# Designing a minibinder against flavodoxin

Target, flavodoxin: MNKPLVAYFSASGTTAKAAAVLAQATKADIYEIVPETPYTPADLDWTDRSSRTTKEKNDPSFRPAIGSKSLDVSPYDTIYLGFPIWWYTAPSIIKTFLESHDFSGKTIVLFATSGGSGLGSTAKDLQPSCPGATIKSGKLLNGRQTVESATKWLNSFK

Starting binder and first template: SVEELREQMKSFDMEYTEEVLRRALRRLKRELRRARRSPGSSPEEIRILREMIRFVKRRLRRFEQ

The two are predicted to dock like this:
Amino acid sequence: MNKPLVAYFSASGTTAKAAAVLAQATKADIYEIVPETPYTPADLDWTDRSSRTTKEKNDPSFRPAIGSKSLDVSPYDTIYLGFPIWWYTAPSIIKTFLESHDFSGKTIVLFATSGGSGLGSTAKDLQPSCPGATIKSGKLLNGRQTVESATKWLNSFK
Amino acid sequence: SVEELREQMKSFDMEYTEEVLRRALRRLKRELRRARRSPGSSPEEIRILREMIRFVKRRLRRFEQ
């Protein structure tokens, strides 16, 4: 049984906290997807039509660059992929990540944090970015997570 | 446009911080003042801006408690 990977993007730290607990519960390696250009509070202002988060949402082909160290995904069969919900789906940088690696034959399990939205159709939205992968809509990990709560989810999910 | 403002309202579920909310509130209040002075602004635009301001204020109260 190969060790899983927990890969995540976090703008405010909320997803990072959920990812850390999940990685501990699964004994996974952990990888942060870090934008080459960090998001500022002005960039995250979704009420501003000219903000970076709004511009990225309005350009479905846009791919924000990743500045983190290179990752070799070949050792992993299962990837837990985490992000905040933006505009009812994954942030565009998640597509950058998926398109930068070969996930064919791998299982990708989504997890997310939000102000209230679930994952909805995010798995379908991401599938074109990772041909040959099996994407599963996993769980909304809002609120306090513990190793015990994550383990219960993982045991029921399979 | 009014349609763009309506689309912005649909993403209230995004993660946000106190700093992002405070910046948004200042900007929305400024935008509302400009809209009230402009002869070309619609009443619907003004109503949506007020709704956005109310939402942001409600979220900010969570950080004050």

All structures and outcomes here come from computation, and none has been measured in an experiment.

## The binder's first two helices and their connecting loop

What does E7Q/L28F do? Binder E7 grazes target K57 and W87, while L28 rests against target T47. The variant ranks lower than the template and has no reliable binding pose. Either the lost charge or the bulkier ring could be responsible.

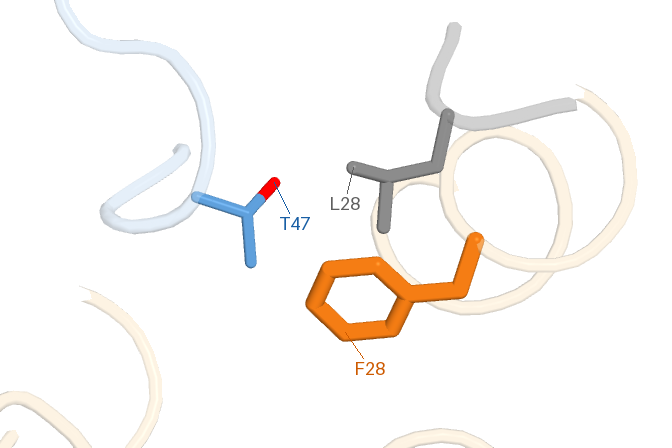
L28F beside target T47, with the old side chain in gray, the new one in orange and the target in blue. Each close-up shows one of several predicted models, with close polar atoms joined by dashes; the text goes by what most predictions agree on, which may be fewer bonds.

How does S11D/E15P fare? Binder S11 lies against target W87, and E15 against target T14. Predicted affinity decreases, and the binder's placement becomes uncertain. Aspartate may sit poorly beside an aromatic ring, or proline may constrain the loop.

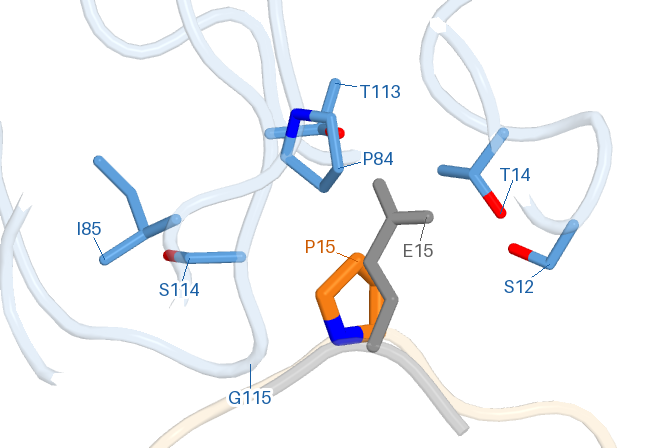
E15P with target S12, T14, P84, I85 and T113 to G115.

What about E15K/R27M? Besides E15 on target T14, this replaces binder R27, which forms salt bridges with target D45 and D48 and hydrogen-bonds to T47. The pair is predicted to be deleterious, with no convincing complex. One change reverses a charge and the other removes a polar group, so neither can be singled out.

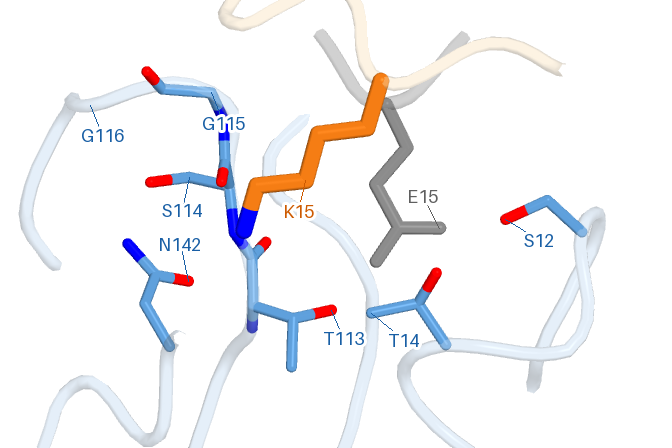
E15K laid onto the template's pose, near target S12, T14 and T113 to G116.

What happens with A24N/R27K? Binder A24 lightly touches target D45 and T47, both also partners of R27. The variant ranks lower, and its pose is unresolved. Lysine keeps the charge but has a different reach, while asparagine may crowd the space alanine occupies.

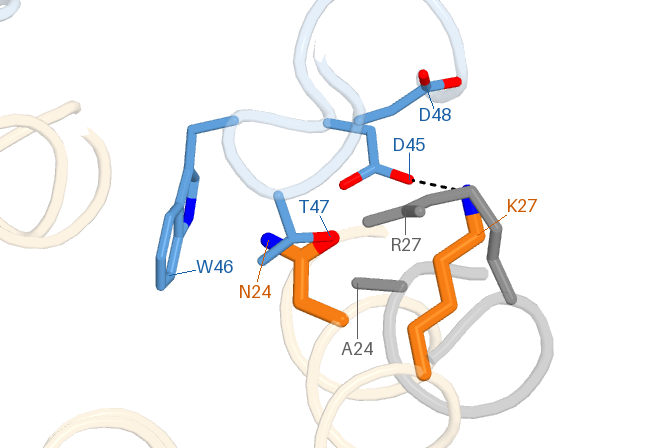
A24N/R27K beside target D45, W46, T47 and D48.

How do the tyrosines of E19Y/R27Y behave? Binder E19 leans on target P41, and R27 faces the acidic D45 and D48. These changes are expected to hurt, and no dependable pose emerges. Either ring might fit poorly on this surface.

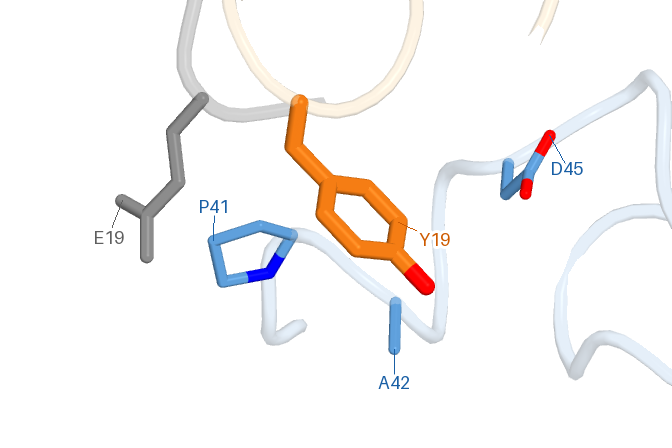
E19Y near target P41, A42 and D45.

What follows from S11A/L28F? The original residues touch target W87 and T47, respectively. Predicted affinity falls, again without a trustworthy pose. Both variants containing L28F rank lower, which casts suspicion on phenylalanine here, although neither isolates it.

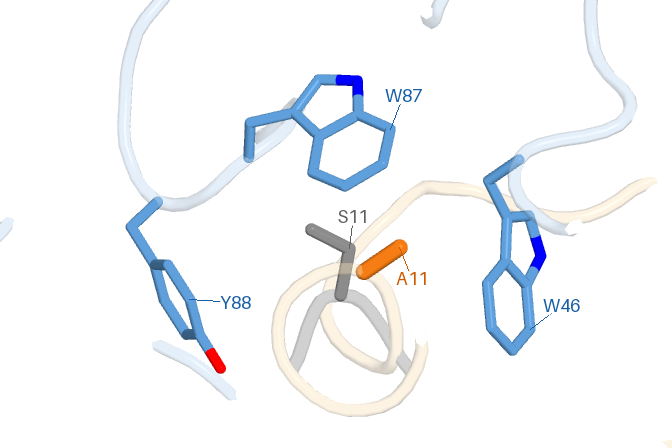
S11A beside target W46, W87 and Y88.

What is the effect of M14L/V20N? Binder M14 contacts target W46, and V20 nestles against target P41 and L44. The combination is predicted to be damaging and leaves the binding mode unclear. Asparagine brings polarity to a nonpolar patch, though leucine's branched shape could also matter.

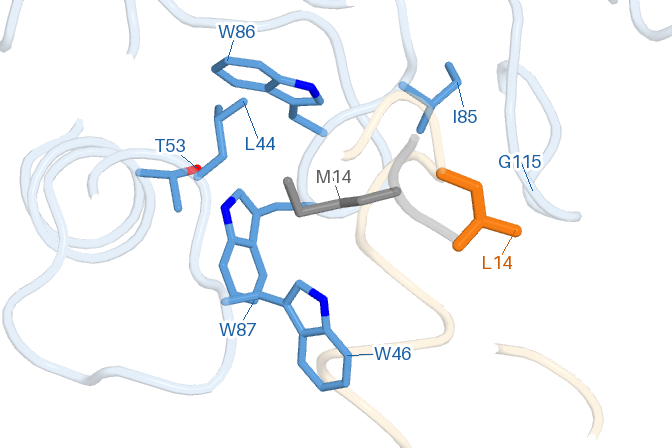
M14L among target L44, W46, T53, I85 to W87 and G115.

Where does E4Y/A24E rank? Binder E4 lies along target R49, and A24 brushes target D45 and T47. It ranks below the template, with no credible pose. The pair removes an acid beside an arginine and adds one beside an aspartate, both plausibly unfavorable.

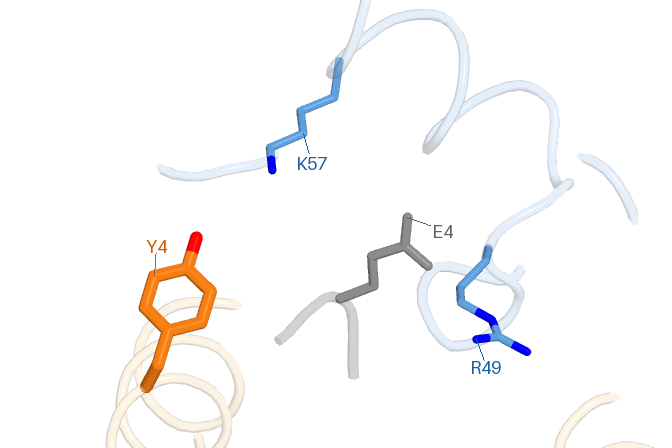
E4Y laid onto the template's pose, near target R49 and K57.

## Helix 2 and the target's P41 to D48 stretch

What does R27H do alone? The binder's arginine pairs with target D45 and D48 and hydrogen-bonds to T47. The change is predicted to be neutral and is not kept. Histidine loses the salt bridges but retains hydrogen bonds to T47's side chain and backbone, along with contact with D48. The salt bridges therefore seem dispensable when those other contacts survive.

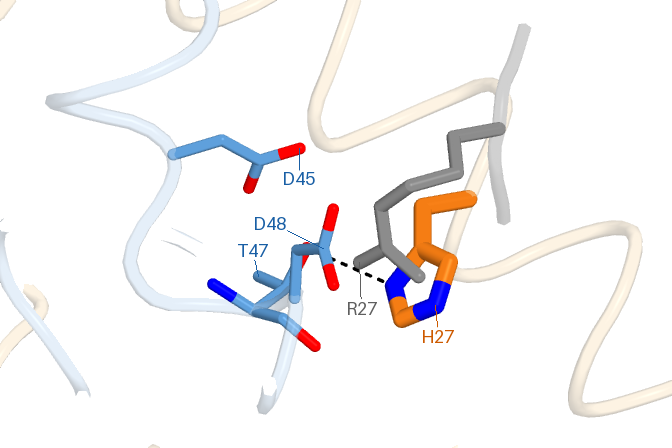
R27H beside target D45, T47 and D48.

How does R23F/A24K compare? Binder R23 stretches across target P41 and A42, while A24 sits near target D45 and T47. The variant ranks lower and cannot be placed with confidence. Lysine might suit the nearby acid in charge yet be too long, although R23F could equally be at fault.

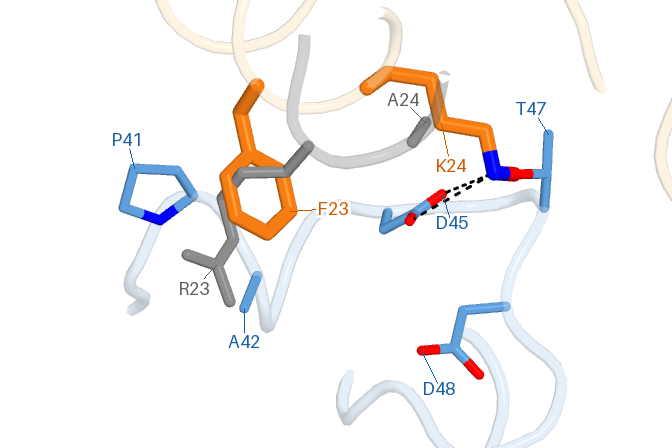
R23F/A24K with target P41, A42, D45, T47 and D48.

And E19L/R27K? These changes replace the binder residues facing target P41 and target D45, T47 and D48, respectively. Predicted affinity drops, and the pose is uncertain. R27K appears in both this variant and A24N/R27K, hinting that positive charge alone is insufficient, but it is never tested separately.

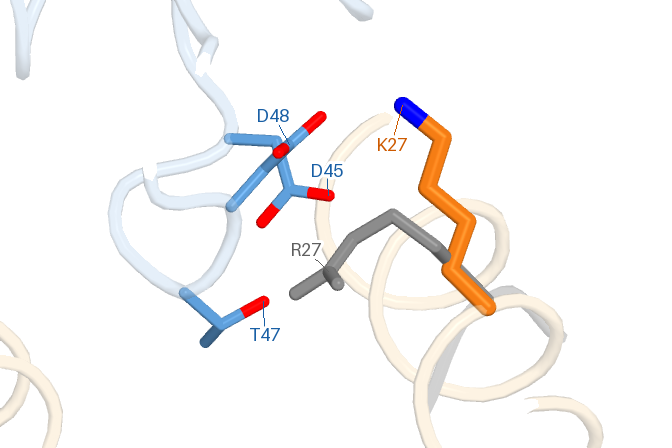
R27K laid onto the template's pose, beside target D45, T47 and D48.

## Around target W46

What comes of F12M? Binder F12 sits against target W46. The change is predicted to be beneficial, and this variant becomes the template. Methionine keeps the W46 contact, binder A24 and V56 now reach that ring too, and binder E7 gains a salt bridge with target K57. A slimmer, flexible side chain probably lets the helices settle more closely around the tryptophan.

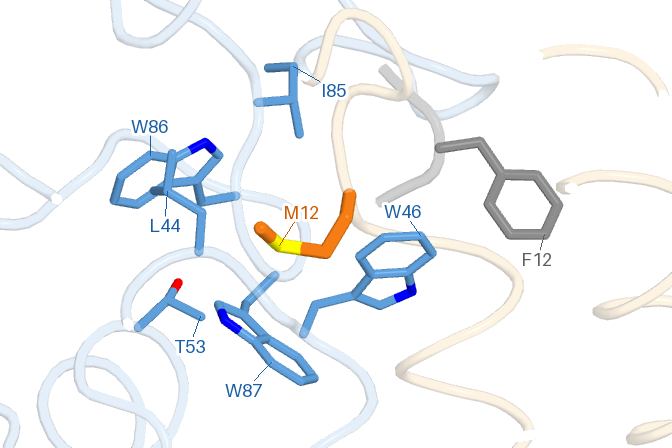
F12M with the old binder laid onto the new pose, among target L44, W46, T53 and I85 to W87.

How does E4M/M12E fare on this template? Binder E4 now forms a salt bridge with target R49, and M12 contacts target W46. The pair is expected to hurt. M4 still touches R49 but without the salt bridge, while E12 leaves W46 and only skims target G115. Binder A24 and V56 also lose W46, although F55 regains it and R27 recovers hydrogen bonds to T47. A charge at position 12 probably disrupts the nonpolar cluster, with E4M possibly adding to the cost.

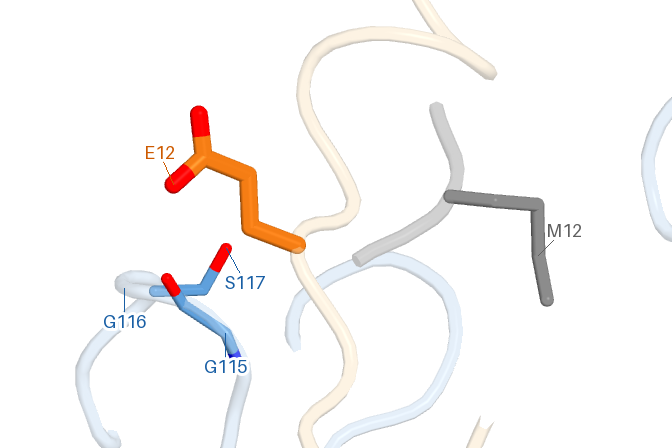
M12E with the old binder laid onto the new pose, near target G115, G116 and S117.

What does M12F/A24H bring? Both binder residues contact target W46 in the template. The variant ranks far lower and has no reliable pose. It amounts to the starting design plus A24H, so it both gives up the methionine and introduces a histidine that is probably too large for its site.

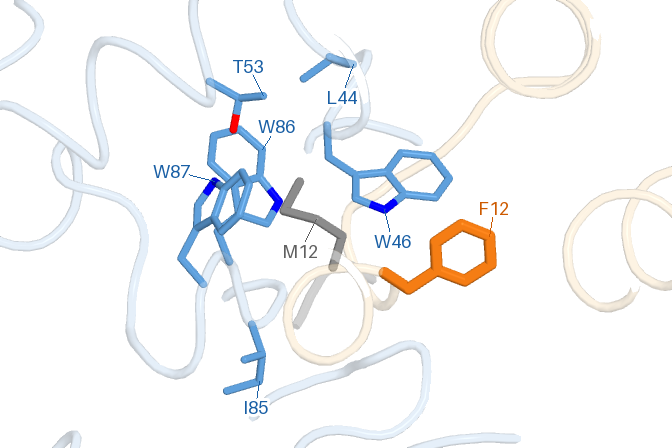
M12F laid onto the template's pose, among target L44, W46, T53 and I85 to W87.

What about A24S by itself? The binder's alanine presents its methyl group to target W46. Predicted affinity decreases sharply. Serine hydrogen-bonds to target D45 instead of touching W46, and binder Q8 loses both its packing and its backbone hydrogen bond with W46. The new bond apparently cannot repay those losses. Together with the other variants here, this suggests that position 24 should be small and nonpolar.

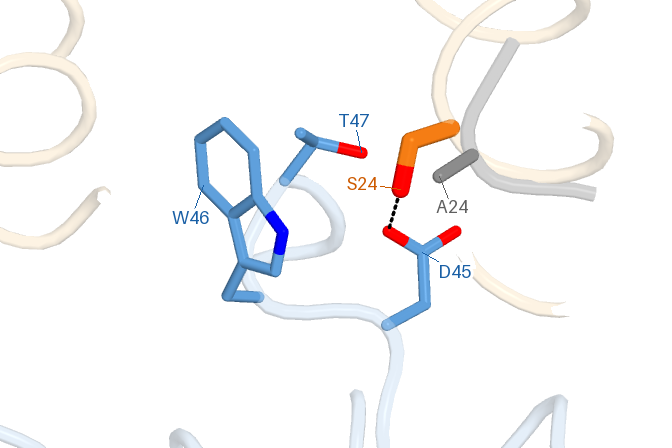
A24S beside target D45, W46 and T47.

## The binder loop and its flanks

What happens with E15Q/Y16H? In the template, binder E15 hydrogen-bonds to target S12, T14 and T113, and Y16 lies against target W46. The variant ranks higher and becomes the template. Q15 keeps the T113 hydrogen bond and fits against T14, T113 and S114, while H16 stays on W46. The smaller ring may fit better, but the contacts do not clearly explain the gain or assign it to either change.

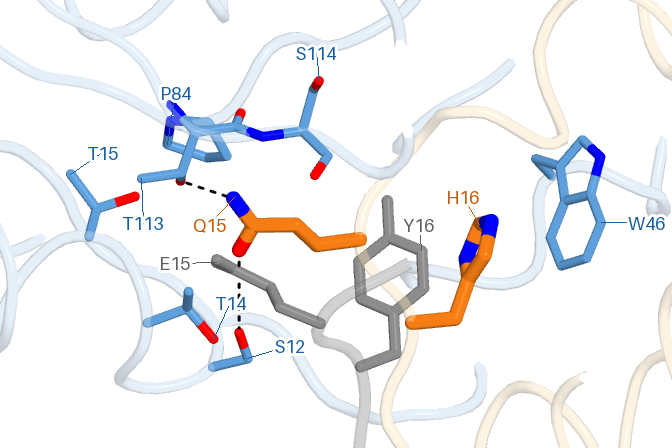
E15Q/Y16H with target S12, T14, T15, W46, P84, T113 and S114.

How does Q15E/E19A compare? Binder Q15 touches target T14, T113 and S114, and E19 touches target P41. The pair is predicted to be tolerated, ranking about level, and the template stays. E15 contacts T14 and S114 without the T113 hydrogen bond, and A19 still reaches P41. Unless the effects cancel, neither the amide at 15 nor the long acid at 19 seems essential.

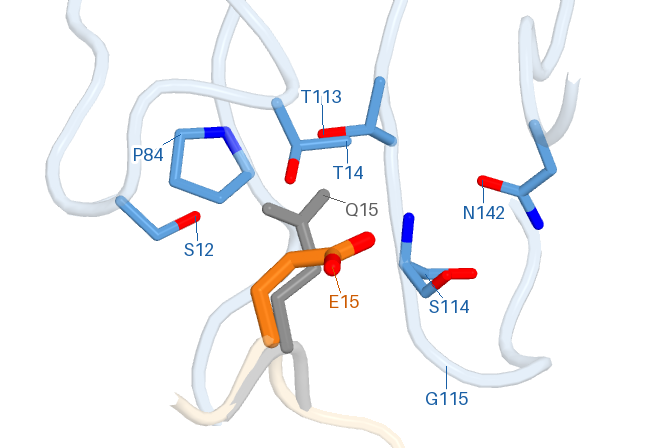
Q15E near target S12, T14, P84, T113 to G115 and N142.

What does S11G/Q15E do? Binder S11 rests on target W87 and has a backbone hydrogen bond with Y88, while Q15 hydrogen-bonds to target T113. Predicted affinity increases, and both changes are carried forward. G11 only grazes W46 and W87, and binder Q8 stops packing against W46. E15, however, hydrogen-bonds to S12, T14 and T113 and touches P84 and S114. Glycine may free the backbone to seat the carboxylate among these polar groups, though neither change is isolated.

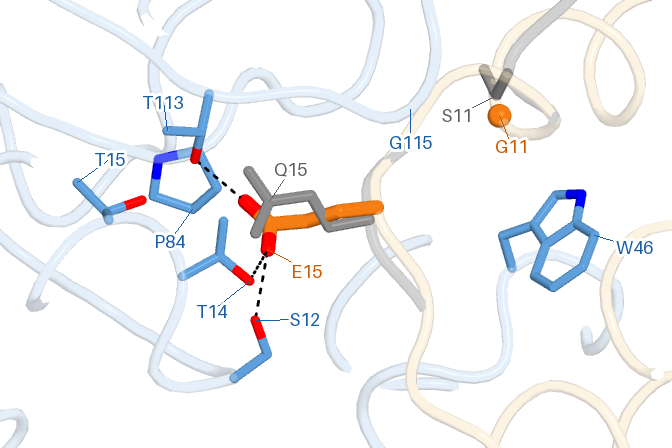
S11G/Q15E with target S12, T14, T15, W46, P84, T113 and G115.

What is the result of V20A? Binder V20 fits against target P41, L44 and W46. The change is predicted to be strongly deleterious and is dropped. Of those partners, alanine keeps only L44. Binder D13 and E15 gain backbone hydrogen bonds with target S117 and I85, and A24 meets T47, but E15 no longer packs against T14. Valine's branches probably fill a nonpolar space that alanine leaves open.

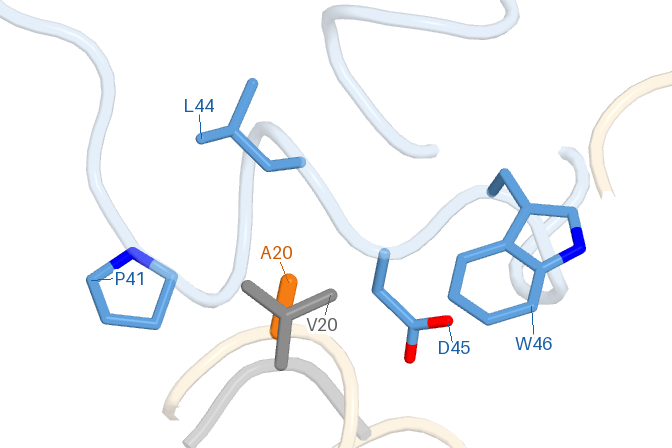
V20A beside target P41, L44, D45 and W46.

## What flavodoxin wants from a binder

The best design carries S11G, F12M and Y16H, with position 15 back at glutamate. It ranks far higher than the start and has a confidently predicted interface.

Final binder: SVEELREQMKGMDMEHTEEVLRRALRRLKRELRRARRSPGSSPEEIRILREMIRFVKRRLRRFEQ

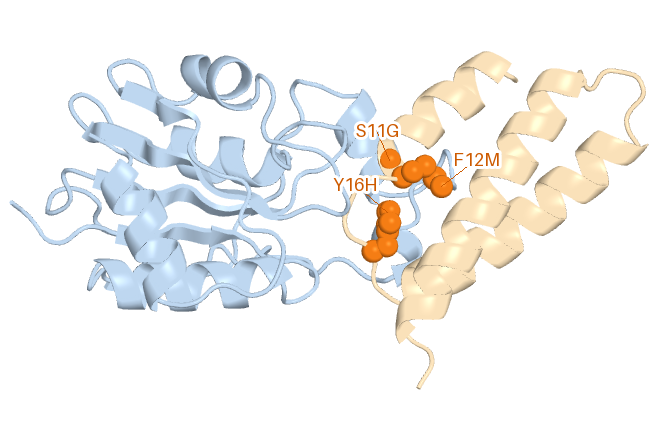
The final complex, with the target in pale blue, the binder in pale orange and side chains that differ from the start as orange spheres.

The predictions favor a closely fitted, mostly nonpolar surround for target W46, supplied by binder M12, H16, V20, L21, A24 and V56. Single changes give the clearest evidence: flexible methionine is preferred to phenylalanine at 12, valine to alanine at 20, and alanine to serine at 24.

In the modelled loop, binder D13 makes backbone hydrogen bonds with target G115 to S117, and M14 lies against W86 and W87. Position 15 appears to suit glutamate or glutamine, which can hydrogen-bond to the target's hydroxyl-rich site around S12, T14 and T113. Glycine at 11 and histidine at 16 are favored only as parts of paired changes.

At the edges, binder E4 and E7 pair with target R49 and K57. Binder R27 pairs with target D45 and D48, although histidine ranks similarly there in the starting design.

The predictions argue most strongly against shrinking V20 or making A24 polar or bulky. With less certainty, because the changes come in pairs, they also disfavor a charge at 12, proline or lysine at 15, lysine at 27 and phenylalanine at 28. An added hydrogen bond is not expected to help if it costs the fit around W46.